# Fitting a minibinder to the loops of an Rpb5-like protein

How do you hold on to a surface made largely of loops, where charged, polar and greasy groups sit side by side? A binder has to cover the nonpolar parts while compensating any polar group it takes away from water. That is the problem posed by our target, an RNA polymerase subunit H/Rpb5 C-terminal domain-containing protein from a viral metagenome.

Here is the target: MPTTDEILRLMLSQRGIKTETQEVVESDFPAIVTKIDSVIVFTSNRTRIHEKDVATVVDLTKQYGGTLGILVVPIPASEKVLQTVSAYSDVLQIFHVGQLTCDITKHRMVPAHRILKEDEVKKFLETFGINMDTITKSMIADHIALEADKPMLPQIAMKHKEYMPMPFIGTQDPVARWIGAKPGDVVEIIRKSEAAGATPYYRFCVASV

And here is our starting minibinder, 78 residues long: SLIRRRLVKQVFDLFKEIMDEYGQDISKYEEAYNQVKVYSNYQLDEFFVMLMNKAEKMDEDDPRIDQMAELGLAALNQ

Folding the sequences together gives this model.
């Protein structure tokens, strides 16, 4: 049976993170802290994380030279913690151990998901005549800052529909979470169809709880 | 398993202690607790999250919530 660390590393390697080596980081935060390439992993030694710890982990991720923090907790985080993490979804992900037991993308009913690269997003927007830069990450960040104690709100979703002819996928969607989709990303999903063969469709990633 | 059931009961007893102090109705949670014997690990995990979310609304710093979390983890590992 694979360990939580083995599954985490598999996930990171699928994102293109170099997982062959790691650096253990000395930290006063109550976790085993490991730097893997550009990712800082906090494996909590406390069963429960408090809301205030989220901001601390974000600050420590930057301090330790990471571009992404991953917080691994023994049990599902509380609603308050998840709401606070959603405000930092561009720089922080949270998993509990039960979510890191297998590669969920290998289930036969799970279609392929891929985050479009910047040039692919530009082509996509031009093809569909979309004037917005996929509701830029800065616009999402500004809204989250105004609603810091709330999850991604439906009114953002309503504004996106007005300018975006595609549905949303949340950052806590199991596959979006696995591939590391961030708010503002466009996710390409390849569905098999007997009538049309393999057909792509697209979802806009938004912060969620 | 007998150990698992004992641990789940301890979690629920702590939850009831907190709810009683704040005069909260627990009938919904008692109904869910009565079904715990047939829960999968996923369902049991969801049950514990529901209890902890409610208890945190009363007082997120209550040390009994930390005890619930540790007992819940122990139950899930049975």
């Amino acid at each position: 049976m694979p360990t939580t660390d083995e599954i985490l590393r598999l996930m990171l390697s699928q994102r293109g993170i170099k997982t062959e080596t790691q650096e253990v980081v000395e930290s006063d935060f109550p976790a085993i802290v490991t730097k893997i390439d550009s990712v800082i992993v906090f494996t909590s030694n406390r069963t429960r994380i408090h809301e205030k710890d989220v901001a601390t982990v974000v600050d420590l991720t930057k301090q330790y030279g990471g571009t992404l923090g991953i917080l691994v907790v023994p049990i599902p985080a509380s609603e308050k913690v998840l709401q606070t993490v959603s405000a930092y979804s561009d720089v922080l992900q949270i998993f509990h151990v039960g979510q890191l037991t297998c590669d969920i993308t290998k289930h036969r009913m799970v279609p392929a998901h891929r985050i479009l690269k910047e040039d692919e997003v530009k082509k996509f927007l031009e093809t569909f005549g979309i004037n917005m830069d996929t509701i830029t990450k800065s616009m999402i960040a500004d809204h989250i800052a105004l609603e810091a104690d709330k999850p991604m709100l439906p009114q953002i979703a309503m504004k996106h529909k007005e300018y975006m002819p595609m549905p949303f996928i949340g950052t806590q969607d199991p596959v979006a979470r696995w591939i590391g989709a961030k708010p503002g990303d466009v996710v390409e999903i390849i569905r098999k169809s007997e009538a049309a063969g393999a057909t792509p469709y697209y979802r806009f990633c938004v912060a969620s709880v | 398993s007998l150990i698992r059931r004992r641990l789940v009961k301890q979690v629920f007893d702590l939850f009831k202690e907190i709810m009683d102090e704040y005069g909260q109705d627990i009938s919904k949670y008692e109904e869910a607790y009565n079904q715990v014997k047939v829960y999968s690990n996923y369902q049991l995990d969801e049950f514990f999250v529901m209890l902890m979310n409610k208890a945190e609304k009363m007082d997120e710093d209550d040390p009994r919530i930390d005890q619930m979390a540790e007992l819940g983890l122990a139950a899930l590992n049975q």

All structures and effects here are computed rather than measured, with each predicted complex judged at its interface. We compare each mutant with the parent sequence, meaning the best design so far. Mutations are always in the binder.

## Helix 3 and the adjoining loop

We begin with E56T, which replaces a glutamate in helix 3 with a short, neutral side chain. The starting design has no reliably predicted position on the target, so we cannot say what E56 touches. The mutant comes out behind in the prediction, and its position is also uncertain. Contacts offer no explanation, and we keep the glutamate.

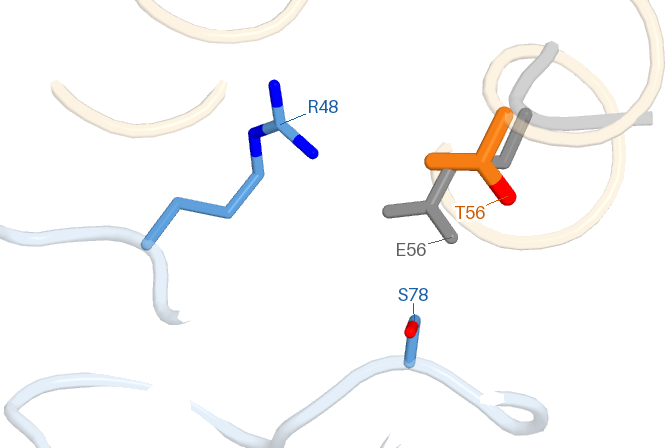
The binder's E56T mutation, with the old side chain in gray, the new one in orange, and target residues R48 and S78 in blue. Throughout, dashed lines are the polar contacts of just the one model drawn; the text goes by what most predictions agree on, which may be fewer bonds.

V49S/E60R makes a helix 3 valine polar and reverses a charge in the following loop, again with no dependable contacts to start from. This is a poorer predicted binder. It still finds no convincing placement, and we cannot divide the blame between the two mutations. Neither is kept.

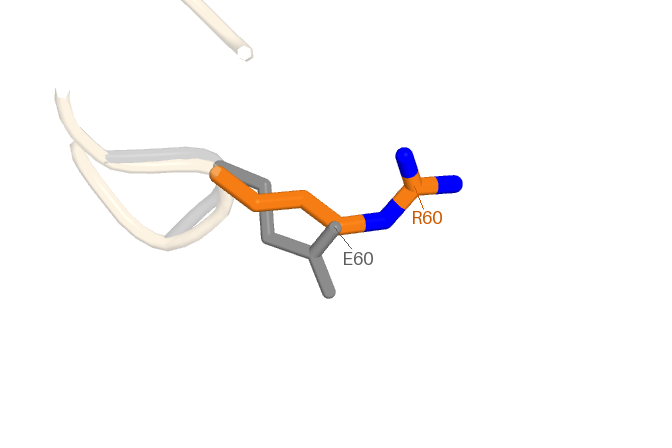
E60R, with the old binder laid onto the new pose and no target residue near enough to draw.

Now take D45E, which lengthens an acidic side chain in helix 3 by one methylene. The aspartate's partners, if it has any, are unknown. Predicted affinity increases, and we now have a credible complex, in which E45 rests against the target's P76. The extra carbon may help the side chain reach the proline ring. D45E enters the parent sequence.

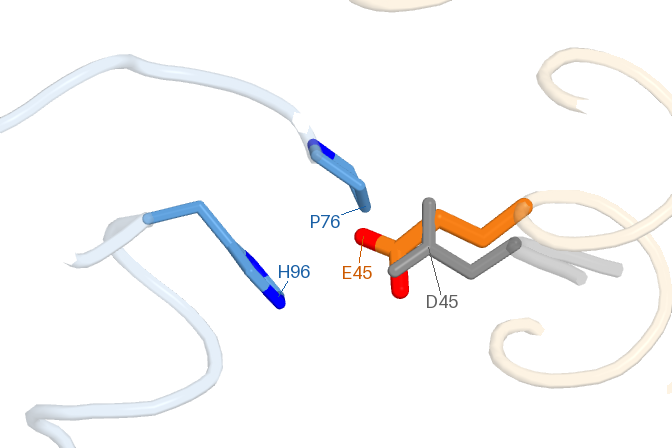
D45E beside the target's P76 and H96.

## Helix 4 and the target's T47

E70D makes the opposite exchange in helix 4, shortening a glutamate that hydrogen-bonds to the target's T47. The mutation is predicted to be advantageous, and we carry it forward. D70 keeps the hydrogen bond, while the binder's M52 gains packing against the target's R48. Perhaps the shorter acid makes the same bond with less flexibility to give up.

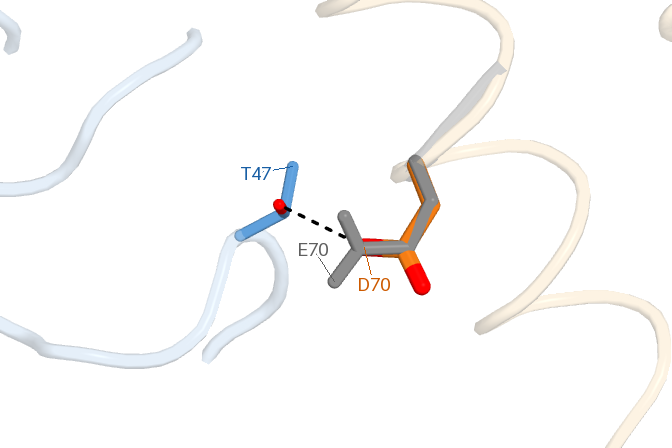
E70D next to the target's T47.

In K37D/L73Y, the helix 2 lysine has no lasting contact with the target, whereas the helix 4 leucine lies against the target's T47, P74 and I75. The pair comes out ahead in the prediction, and both mutations stay. Y73 covers the same residues, D37 remains out of contact, and the binder's M52 shifts from the target's R48 to I75. It is tempting to credit the aromatic ring, but the charge reversal could act at a distance, and this mutant cannot separate them.

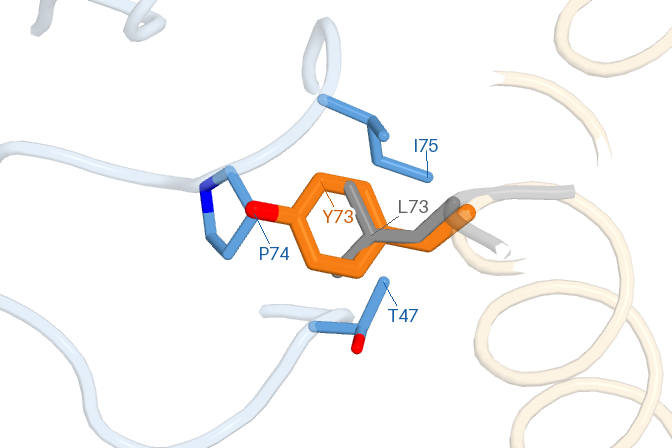
L73Y with target residues T47, P74 and I75.

## Helix 3 opposite the target's R48 and S78

Let's look at E56D. In the parent sequence, E56 lies along the target's R48, forms a salt bridge with it, and hydrogen-bonds to the target's S78. With aspartate, predicted affinity decreases. D56 makes salt bridges with the target's R48 and K80, plus a backbone hydrogen bond with K80, but it loses the R48 packing and the S78 bond. Glutamate's reach seems to be worth more than the added charge pairing, so E56 stays.

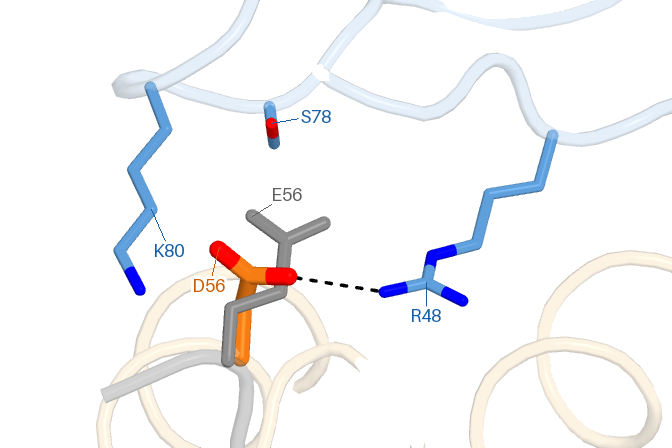
E56D among the target's R48, S78 and K80.

E56Y puts an aromatic ring in place of that same partner of the target's R48 and S78. The mutant falls far behind in the prediction and can no longer be placed with confidence. Tyrosine can hydrogen-bond, but it is bulky and uncharged, and either property could be the trouble.

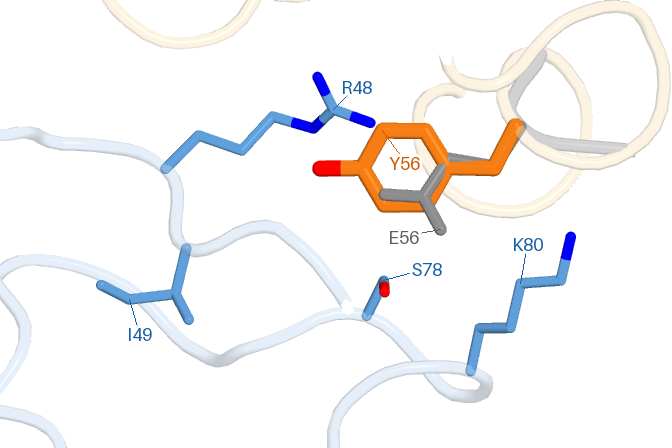
E56Y, laid onto the earlier design's pose, with the target's R48, I49, S78 and K80.

What about E56Q? Glutamine has nearly the shape of the glutamate that meets the target's R48 and S78, but it ends in a neutral amide. This is predicted to be severely damaging, and again no trustworthy complex emerges. Taken together, the substitutions suggest that position 56 needs both length and negative charge. The parent sequence stands.

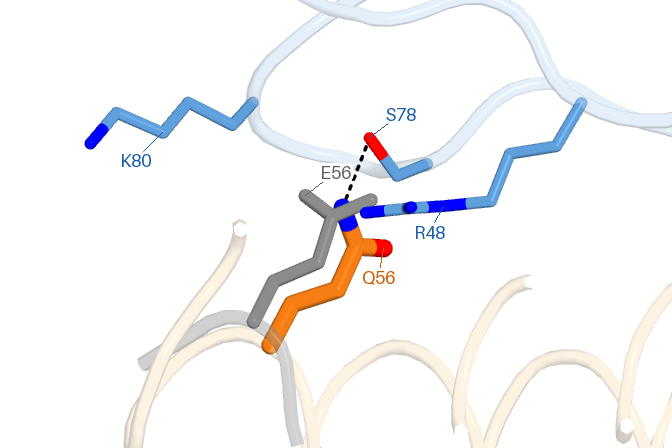
E56Q near the target's R48, S78 and K80.

One helical turn away, M52I exchanges a flexible methionine, which contacts the target's I75, for a compact, branched side chain. We get a better predicted binder and a new parent sequence. I52 only grazes the target's R48, I75 and S78, but the binder's E56 gains a backbone hydrogen bond with the target's K80. The benefit may therefore be indirect, with a shorter residue letting its neighbor settle into place.

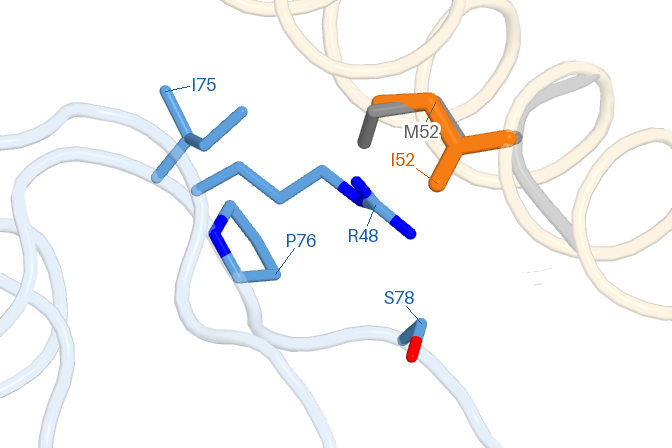
M52I with the target's R48, I75, P76 and S78.

I52W replaces that isoleucine, with its light touch on the target's R48, I75 and S78, with the largest side chain available. Predicted affinity decreases sharply. W52 does press against I75, but the backbone hydrogen bond between binder E56 and target K80 disappears. That fits the idea that bulk here disturbs the neighboring polar contacts, and we retain isoleucine.

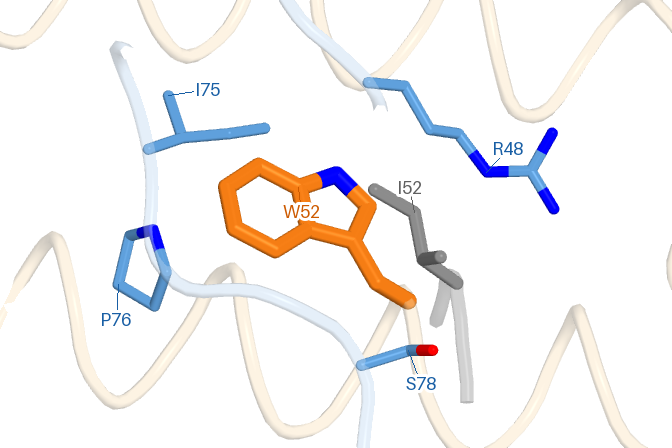
I52W alongside target residues R48, I75, P76 and S78.

## Around the target's P74, I75 and P76

M58F/Y73L changes a helix 3 methionine that has no persistent target contact, and restores leucine where tyrosine covers the target's T47, P74 and I75. The pair is predicted to be tolerated, with essentially no change, so the parent sequence stays as it is. L73 touches the same residues, and F58 finds no steady partner. Either side chain seems to serve at position 73, although the two mutations could be offsetting each other.

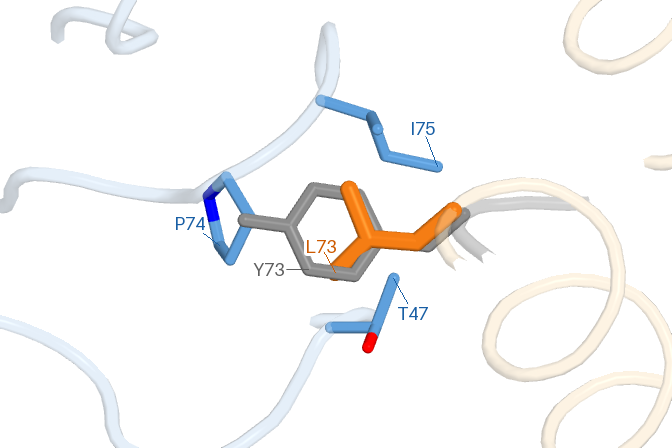
Y73L beside the target's T47, P74 and I75.

E45Y/I65W introduces aromatic rings on two helices. E45 in helix 3 sits against the target's P76, and I65 in helix 4 against its R48. The result is a much poorer predicted binder with no well-defined placement, and we set it aside. Crowding at either site is plausible, as is the loss of the acid, but we cannot tell which matters.

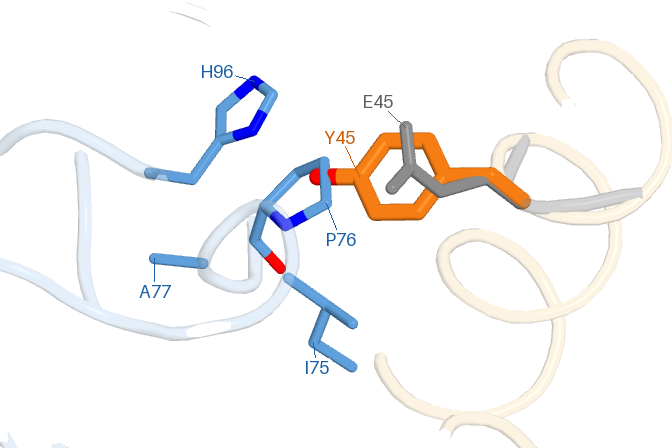
E45Y, superimposed on the earlier design's pose, with the target's I75, P76, A77 and H96.

With L76W, we enlarge a helix 4 leucine that just brushes the target's I75. This mutant comes out far behind in the prediction, so leucine remains. W76 makes fuller contact with I75, which leaves the loss unexplained by contacts alone. The ring may simply be awkward to accommodate.

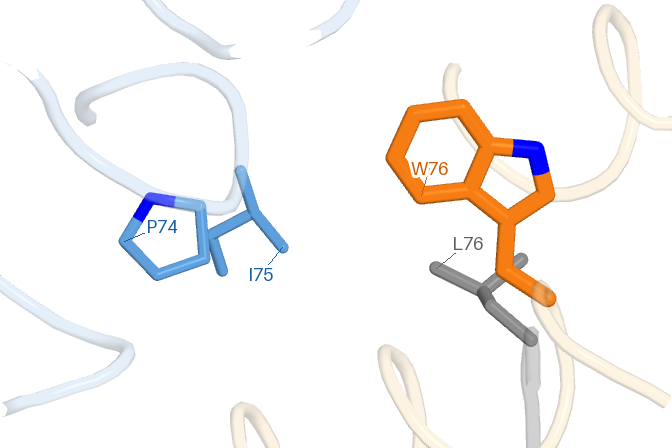
L76W near the target's P74 and I75.

## The target's R48 and the binder beyond the interface

We return to E56D, now with isoleucine at position 52. Here E56 has its packing and salt bridge with the target's R48, its bond to S78, and the backbone hydrogen bond with K80. Shortening it is predicted to be very damaging, and E56 is kept. D56 preserves the salt bridge and the backbone bond, but once again gives up the R48 packing and the S78 bond. In both backgrounds, charge without reach appears insufficient.

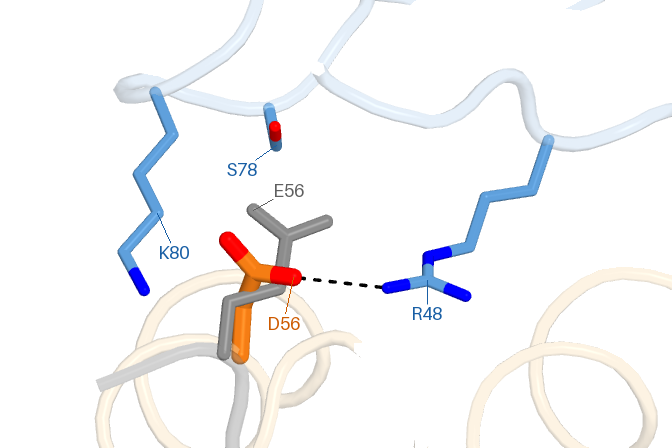
E56D with target residues R48, S78 and K80.

Over in helix 1, R6K swaps one positive residue for another where arginine makes no sustained contact with the target. Predicted affinity is about the same. Lysine also stays clear of the target and preserves the charge, which probably explains the indifference. We leave R6 in the parent sequence.

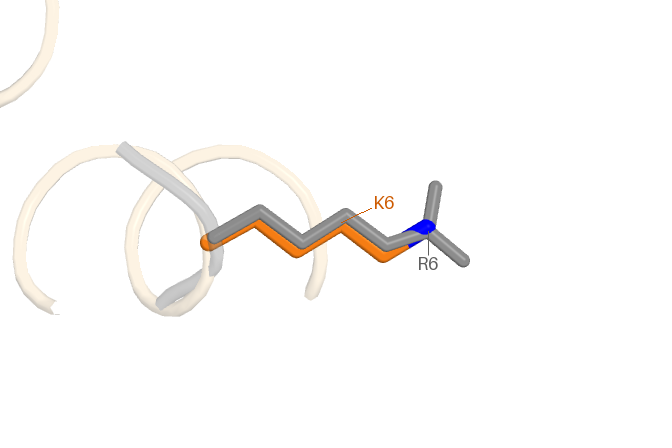
R6K, with no target residue close enough to be shown.

## Helix 4 across the target's loops

A69Y/Y73I redistributes bulk along helix 4. The small A69 nestles against the target's T47 and R48, while Y73 covers its T47, P74 and I75. Predicted affinity decreases greatly, and neither mutation is kept.

Y69 spreads across the target's R46, T47, R48, P74 and I75, while I73 meets R46, P74 and I75, and the binder's E45 also reaches I75. Yet binder E56 loses its packing on target R48, and binder D70 loses its hydrogen bond to target T47. The new tyrosine may wedge the binder out of position, although Y73I could contribute too.

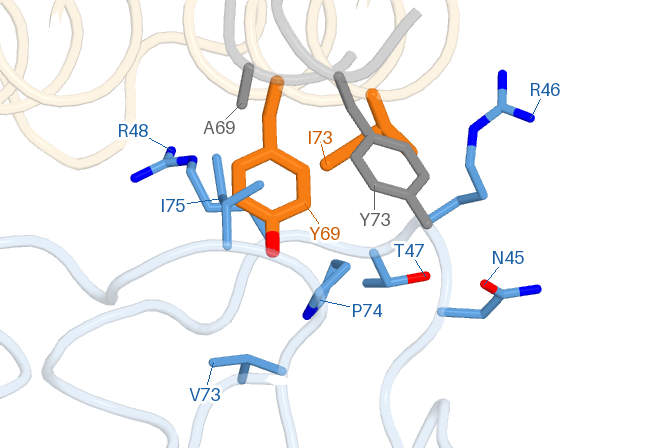
A69Y/Y73I amid target residues including R46, T47, R48, P74 and I75.

## What this target wants from a binder

The best design overall carries K37D/D45E/M52I/E70D/L73Y. It is a far better predicted binder than the start, and its interface is modelled with confidence.

Its sequence is: SLIRRRLVKQVFDLFKEIMDEYGQDISKYEEAYNQVDVYSNYQLEEFFVMLINKAEKMDEDDPRIDQMADLGYAALNQ

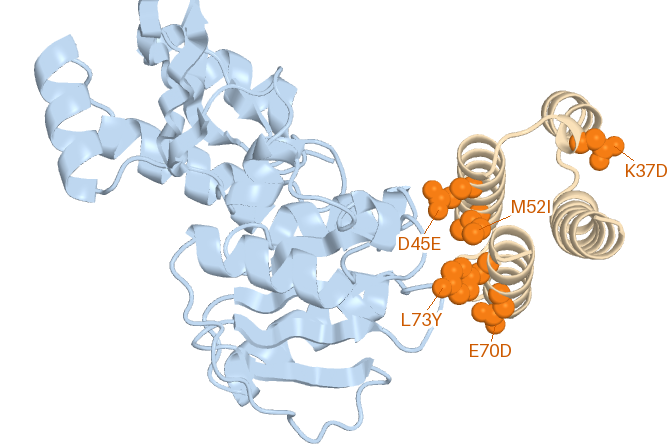
The whole final complex, with the target in pale blue, the binder in pale orange, and side chains that differ from the start as orange spheres.

The predictions favor acidic side chains around the target's R48 and K80. The clearest case is glutamate at binder position 56, which engages R48, S78 and K80 together. The binder's E60 forms a salt bridge with K80 and a backbone hydrogen bond with R48, despite lying near the target's like-charged E51. Binder D66 pairs with target R48 and hydrogen-bonds to H50, while binder N53 bonds to the backbone of target E79. These roles for E60, D66 and N53 rest on the modelled structure, since none is mutated alone.

Along the target's loops, the predictions favor a close match in size. Binder E45 and V49 lie against target P76, binder I65 and the small A69 meet target R48, and aspartate is preferred to glutamate at position 70 for bonding to target T47. Tyrosine or leucine at position 73 covers the target's T47, P74 and I75, and compact isoleucine suits position 52.

They argue against shortening or neutralizing E56, against tryptophan at 52 or 76 and, less certainly because those mutations come in pairs, against large rings at 45, 65 and 69. On this surface, the predictions favor side chains that fit while leaving the neighboring hydrogen bonds and salt bridges intact.